The surface this nanobody covers is a stretch of β-strands, with an adjoining helix and loops, on a bacterial thioredoxin-like fold domain-containing protein. Acidic side chains are scattered across it among nonpolar ones. Every structure and binding outcome described here is computed, not measured.

Target sequence: MHITFVKKILANGEPCQKCADVEKQLVKSGNMGRISETLIADERDPDSAGMVLAKELEVQRAPFFVVDHENGEEKVYTVYFKFAKEVLGKESSSVDKGKETLNDNPDLDFI

Starting nanobody: QVQLVESGGGLVQPGRSLRLSCAASGYISRFYEVAWYRQAPGKQRELVASIYRDRYRYYADSVKGRFTISRDNGKNTVYLQMNSLKPEDTAVYYCNVGGEEYWGQGTQVTVSS

In silico complex, binder last:
């Protein structure tokens, strides 16, 4: 299983807020080591690896995860809670449906 | 840590072919994303071709049908086959893996009569 984490960098060189929050949750939960590869969708560079991949997958939100299974199946996750539940096999004890708004606000993370 | 070394550049006449190779000192099989970029004098670095796994291949419009990117994980190597070379292809070519994380030092390609 290969997990690609794609995060957005804004024109000012800072991570997008939702991307930063998801990365902090991955580190805090000890799951950052489950990430096989991190790609950057840099707003300043349409040729950045994350921007190219997002275009190919027709993904319009960041952050997102691409999960590639050894049988060739690919699944794209644009909602961190769903990725965490289905792929990481953990339910954060501090997460509820109200708190998922941080991960589900599309207006802040549009590519 | 991954170190990348490009080879296969040189001076060639228009219409000829070159094959660039990129040898890695670390395991590149952990990275699905591999790419070739180029930079001509006075211009910004541009994406030439990329692969994500065996599923998505991208080529810049200026090289479609002429250039082919490939990788051999068993040899820990990335390739760029460049056919029908034009003077406009003159640049330093850079190997990249893991998005923007690892870069080679580049190999010069010069296409002139």
């Amino acid at each position: 299983m290969h997990i690609t984490f794609v995060k957005k960098i804004l024109a000012n060189g800072e991570p997008c807020q939702k991307c930063a929050d998801v990365e902090k949750q991955l580190v805090k939960s000890g799951n950052m080591g489950r990430i096989s590869e991190t790609l950057i969708a840099d707003e300043r560079d349409p040729d950045s690896a994350g921007m190219v991949l997002a275009k190919e997958l027709e993904v319009q939100r960041a952050p997102f995860f691409v999960v590639d299974h050894e049988n060739g199946e690919e699944k794209v996750y644009t909602v961190y809670f769903k990725f965490a539940k289905e792929v990481l096999g953990k339910e954060s004890s501090s997460v509820d449906k109200g708190k998922e708004t941080l991960n589900d606000n599309p207006d802040l993370d549009f590519i | 840590q991954v170190q990348l070394v490009e080879s296969g550049g040189g001076l060639v006449q228009p219409g000829r072919s070159l094959r660039l190779s990129c040898a890695a000192s670390g395991y590149i099989s952990r990275f699905y994303e591999v790419a070739w970029y180029r930079q001509a004098p006075g211009k910004q670095r541009e994406l030439v071709a990329s692969i994500y796994r065996d599923r998505y291949r991208y080529y810049a419009d200026s090289v479609k049908g002429r250039f082919t990117i490939s990788r051999d994980n068993g040899k820990n190597t990335v390739y760029l086959q460049m056919n029908s070379l034009k003077p406009e292809d003159t640049a330093v070519y850079y190997c990249n893996v893991g998005g923007e994380e690892y870069w080679g030092q580049g190999t010069q390609v010069t296409v002139s009569s």

Numbering runs sequentially along each chain and follows no antibody scheme. Each trial makes one substitution in the best design so far and is judged against that design.

The first trial is Y32F, in the binder's CDR1, where the tyrosine rests against the target's H2 and D68 and makes a backbone hydrogen bond to E37. Under Y32F, the predicted interface becomes neither stronger nor weaker. Phenylalanine keeps all these contacts, which suggests that the hydroxyl adds little. The starting design stays in place.

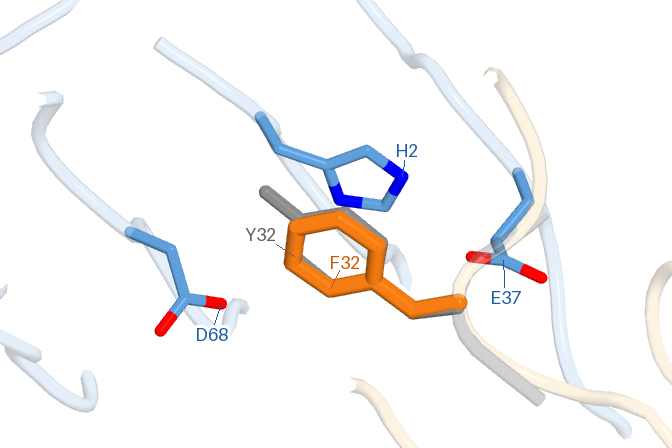
Y32F beside the target's H2, E37 and D68, with the old side chain in gray, the new one in orange and target residues in blue. These views use one predicted model apiece and draw its polar contacts as dashes; the discussion ignores those that don't recur across predictions.

Next door, E33R reverses the charge of a binder glutamate that touches the target's L39 and A49 and sits near the like-charged E37, to which it makes a backbone hydrogen bond. Per the model, E33R probably impairs recognition of the target severely. The variant cannot be docked reliably. Opposite charge is evidently not enough, perhaps because arginine fits poorly against the nonpolar neighbors.

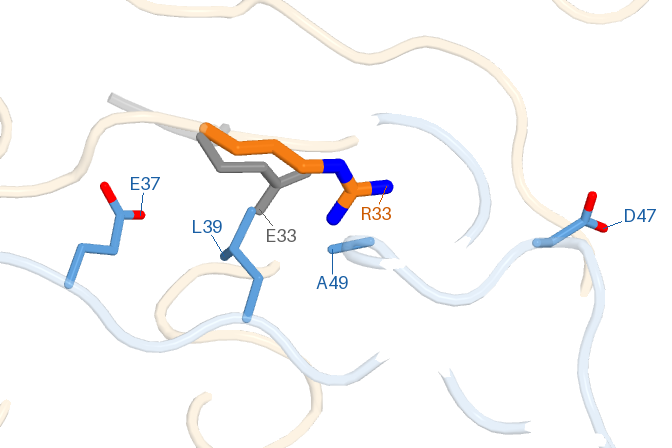
E33R overlaid on the earlier pose, with the target's E37, L39, D47 and A49.

In CDR2, Y52F alters a tyrosine that lies against the target's T4, L53 and V66 and hydrogen-bonds to T4 and D68. Y52F is predicted to be highly unfavorable for binding. No dependable complex emerges. Since only the hydroxyl is removed, its hydrogen bonds probably help anchor the loop.

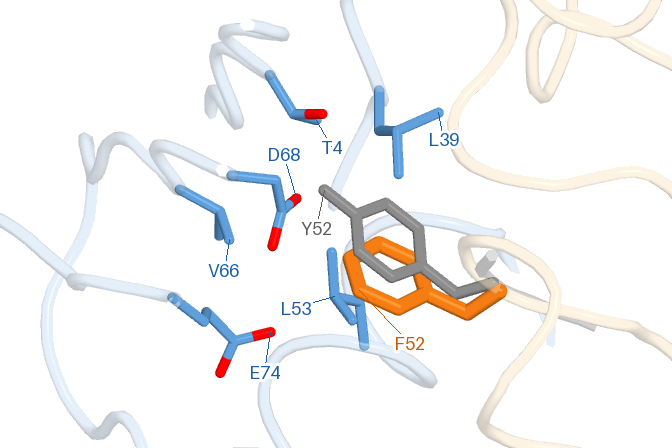
Y52F overlaid on the earlier pose, among the target's T4, L53, V66 and D68.

G99T adds a side chain to a CDR3 glycine that grazes the target's E37, L39 and A49. The likely effect of G99T is that binding gets much weaker. The model finds no convincing placement, possibly because a branched residue crowds this close approach.

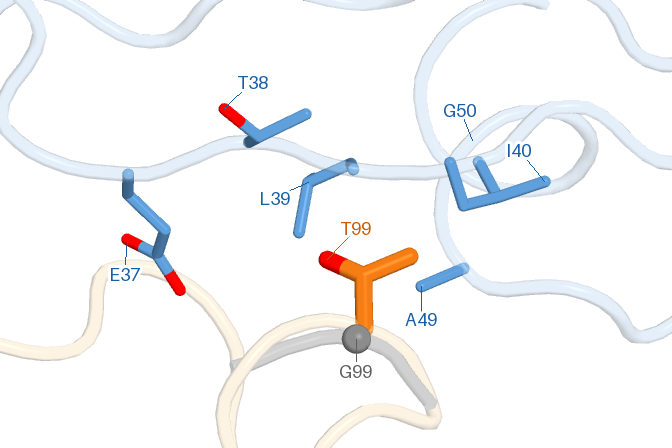
G99T overlaid on the earlier pose, near the target's E37, L39 and A49.

F31H changes the CDR1 phenylalanine that leans on the target's E37. Introduce F31H and what you get is a steep decline in predicted binding. The binder's position becomes uncertain, so a smaller, more polar ring seems a poor stand-in.

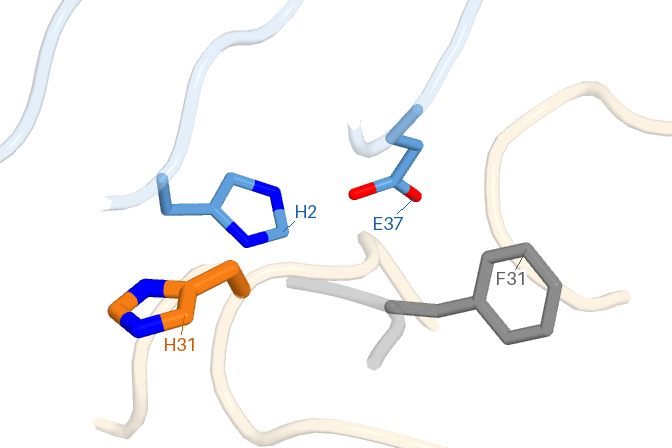
F31H overlaid on the earlier pose, with the target's H2 and E37.

G99S puts serine at the binder glycine that skims the target's E37, L39 and A49. Swapped into the best design so far, G99S sharply impairs modelled binding, and the resulting arrangement is unreliable. With serine faring like threonine, the position may lack room for a side chain or need glycine's backbone freedom.

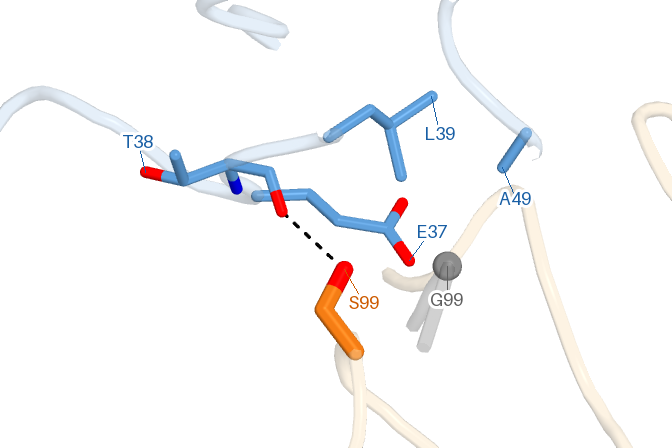
G99S near the target's E37, T38, L39 and A49.

F31R offers a positive charge where the binder's phenyl ring meets the target's E37. Under F31R, the interface is expected to become far weaker. No trustworthy structure forms, suggesting that a possible salt bridge cannot replace the ring.

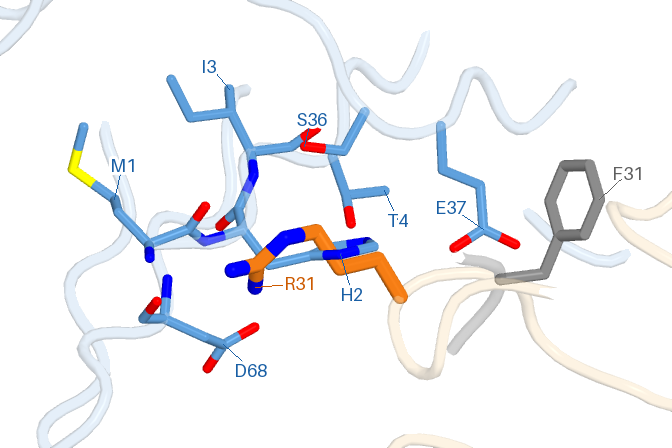
F31R overlaid on the earlier pose, with the target's H2, E37 and D68.

F31L exchanges the same ring, still against the target's E37, for an aliphatic side chain. Per the model, F31L probably does great harm to recognition. Again the docking is unresolved. All three replacements point to a need for phenylalanine's size and shape, although its modest contact does not explain such sensitivity.

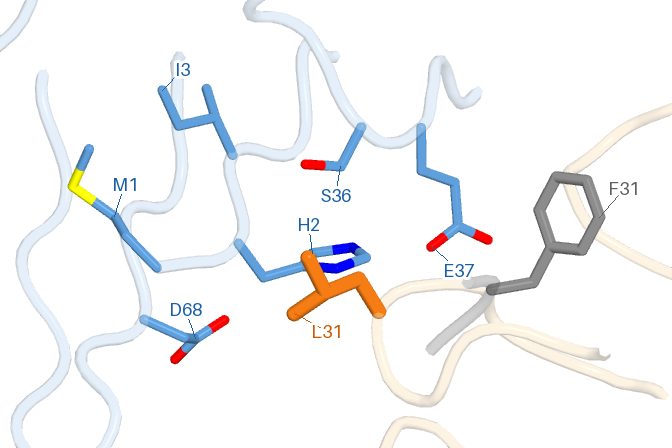
F31L overlaid on the earlier pose, with the target's H2, E37 and D68.

In CDR3, E100T removes a negative charge lying close to the target's acidic D45. E100T is computed to be strongly unfavorable for binding. It yields no credible complex. The contacts do not account for this, since relieving repulsion would ordinarily help.

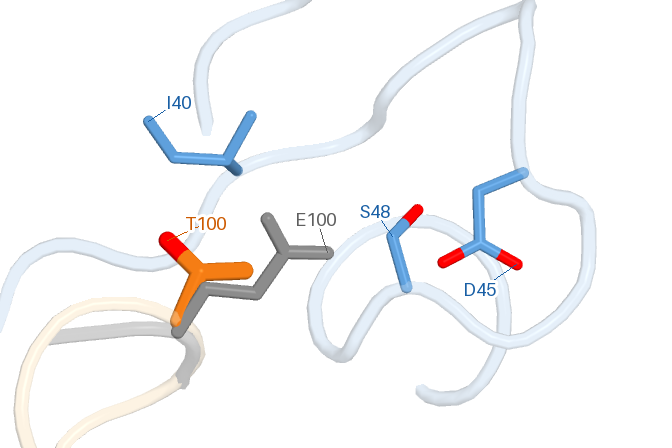
E100T overlaid on the earlier pose, near the target's I40, D45 and S48.

G98P replaces another CDR3 glycine, one that brushes the target's E37, T38 and L39. The likely effect of G98P is much weaker binding. The model cannot settle on a binding mode. Proline adds bulk and restricts the backbone, and either could distort the loop.

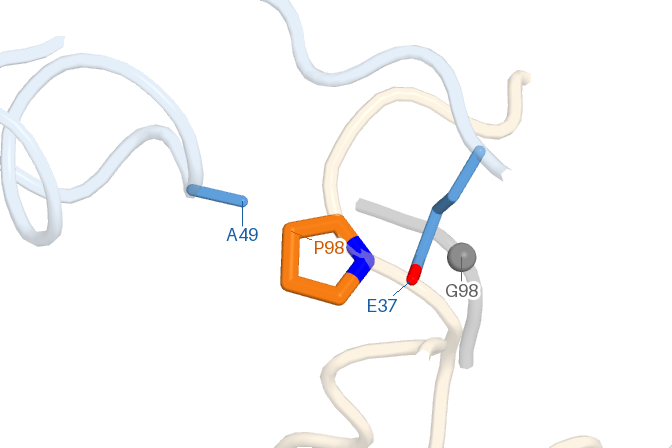
G98P overlaid on the earlier pose, with the target's E37 and A49.

E33Y returns to the binder glutamate that lies against the target's L39 and A49, next to the acidic E37. Introduce E33Y and the result is a large improvement in predicted binding. Tyrosine keeps the backbone hydrogen bond to E37 and the contacts with L39 and A49, while the binder's framework L47 gains contact with the target's V52. The charge conflict is gone, and the ring probably covers the nonpolar patch better. This variant becomes the best design so far.

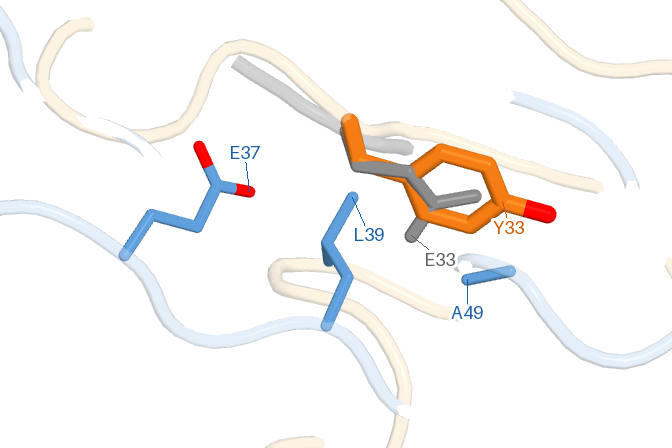
E33Y with the target's E37, L39 and A49.

Y33Q replaces that new tyrosine, with its backbone bond to the target's E37 and its seat on L39 and A49. Swapped into the best design so far, Y33Q impairs computed binding. Glutamine retains those contacts, and hydrogen bonds even appear from the binder's Y52 to the target's D68 and from the binder's R55 to the target's G72 backbone. Both side chains are neutral, so tyrosine's advantage presumably lies in its broad ring. Y33 stays.

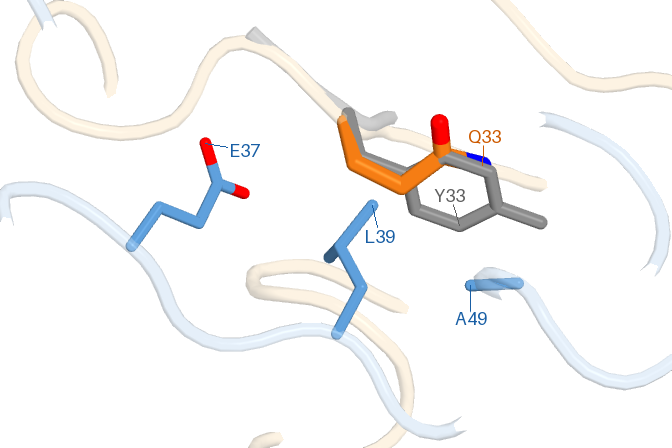
Y33Q with the target's E37, L39 and A49.

Y56K changes a CDR2 tyrosine that contacts the target's E56, L57 and E74 and hydrogen-bonds to E74. Under Y56K, the modelled interface becomes weaker. Lysine only just reaches the target's E56 and forms no salt bridge, so it appears to surrender the ring's contacts with nothing in return.

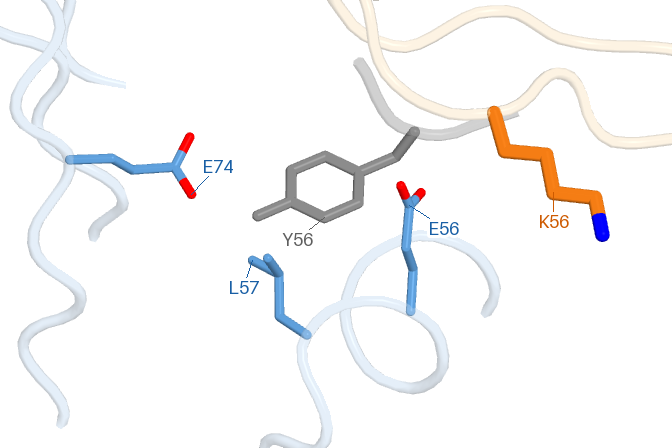
Y56K with the target's E56, L57 and E74.

G98F places a large ring at the binder glycine lightly touching the target's E37, T38 and L39. Per the model, G98F probably impairs recognition badly. No well-defined complex results. Together with proline, this suggests a spot that needs glycine's small size or flexibility.

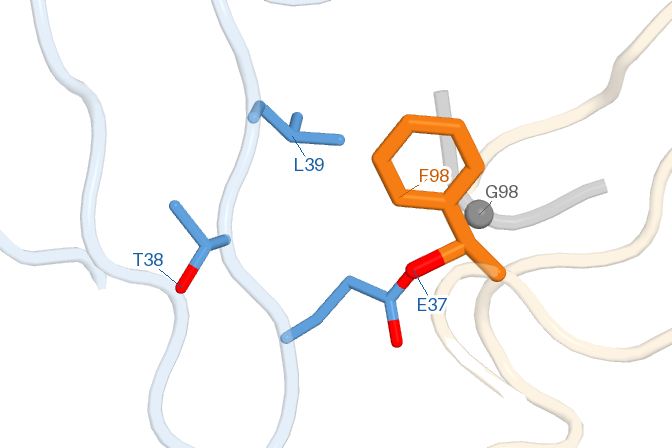
G98F with the target's E37, T38 and L39.

Y33L puts leucine in place of the binder tyrosine that covers the target's L39 and A49 and bonds through its backbone to E37. L33 is predicted to be very unfavorable for binding. Leucine still touches L39 and A49, but the hydrogen bond disappears. Nonpolar character alone seems insufficient: the side chain may also have to let the backbone meet the target's strand.

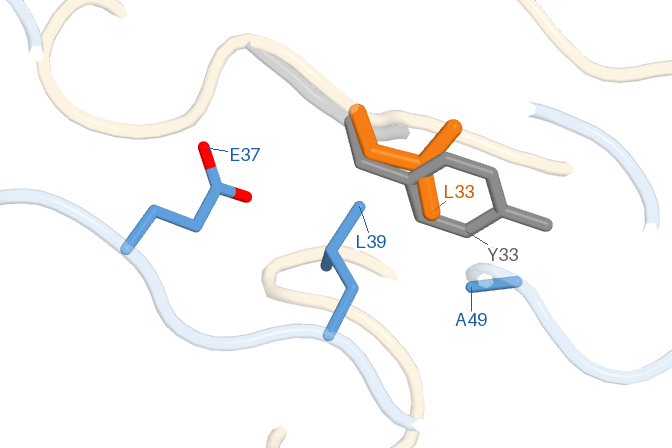
Y33L with the target's E37, L39 and A49.

Y56V shortens the binder tyrosine that lies along the target's E56, L57 and E74 and hydrogen-bonds to E74. The likely effect of Y56V is that binding gets stronger. Valine makes no lasting contact with the target, but its neighbors adjust. The binder's R57 gains a salt bridge to the target's E74, and hydrogen bonds form from the binder's Y52 and R53 to the target's D68 and H69 backbone, respectively. The binder's R30 loses a backbone hydrogen bond to the target's H2. Lysine brought no such gains, so a compact, β-branched residue may shape CDR2 in a way that merely removing the ring does not. V56 is carried forward alongside Y33.

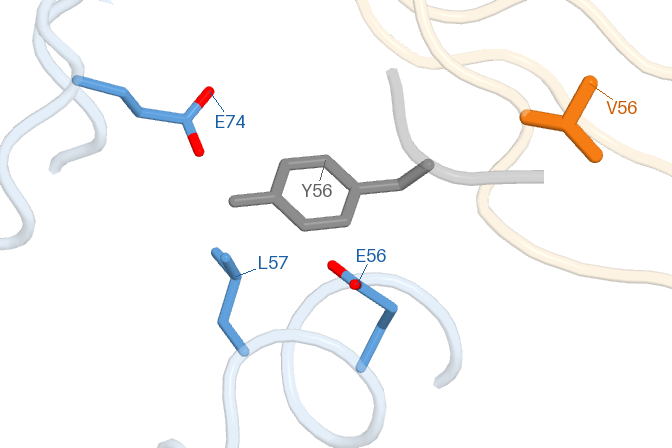
Y56V with the target's E56, L57 and E74.

R53I replaces a CDR2 arginine that lies against the target's D68, forms a salt bridge with it and hydrogen-bonds to the H69 backbone. Introduce R53I and predicted binding falls a long way. Isoleucine still touches D68 but can make neither polar interaction. The binder's R55 takes up a salt bridge to D68 and adds contacts with the target's G72 and E74, apparently too little to compensate. Farther off, the binder's Y37 and E100 lose their packing against the target's D47 and I40, hinting that the whole nanobody shifts.

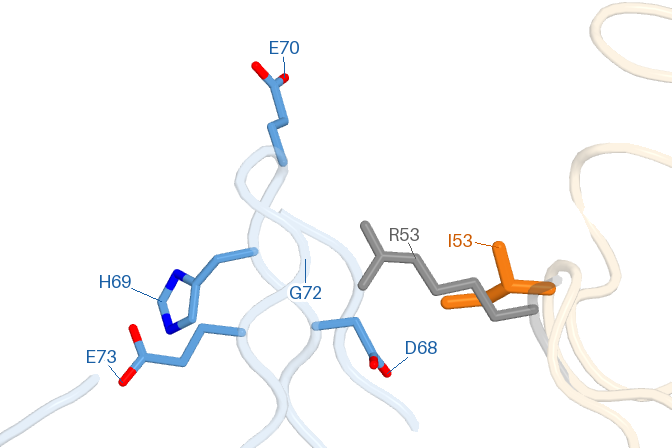
R53I with the target's D68, H69, E70, G72 and E73.

The best design overall carries E33Y and Y56V. It is predicted to bind far better than the starting nanobody, with a confidently modelled interface.

Final nanobody: QVQLVESGGGLVQPGRSLRLSCAASGYISRFYYVAWYRQAPGKQRELVASIYRDRVRYYADSVKGRFTISRDNGKNTVYLQMNSLKPEDTAVYYCNVGGEEYWGQGTQVTVSS

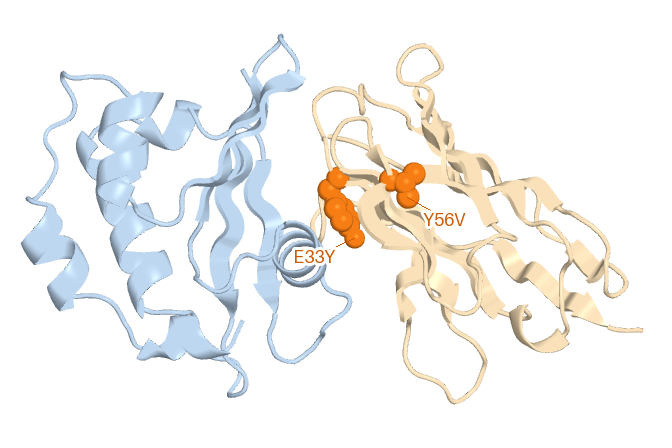
The final complex, with the target in pale blue, the binder in pale orange and the side chains changed from the start as orange spheres.

On this target, the predictions favor aromatic residues in the binder's CDR1: phenylalanine at 31, tyrosine or phenylalanine at 32, and tyrosine at 33 over the target's L39 and A49, with the backbone hydrogen bonds to E37 preserved. In CDR2 they favor Y52, hydroxyl included, facing the target's T4 and D68, and R53 paired with D68. A compact valine suits binder position 56, leaving R55 and R57 to meet the target's E74 and, for R57, E56. The binder's framework Y37, R45 and L47 hold the target's loop around D45 and D47, though their importance is untested.

In CDR3 the predictions favor keeping G98, G99 and E100, the last of which ends up against the target's I40. They disfavor side chains at those glycines, nonpolar replacements for the polar groups that engage the target's D68, and positive charge added simply because an acid is near, which lowers predicted binding at binder positions 31, 33 and 56.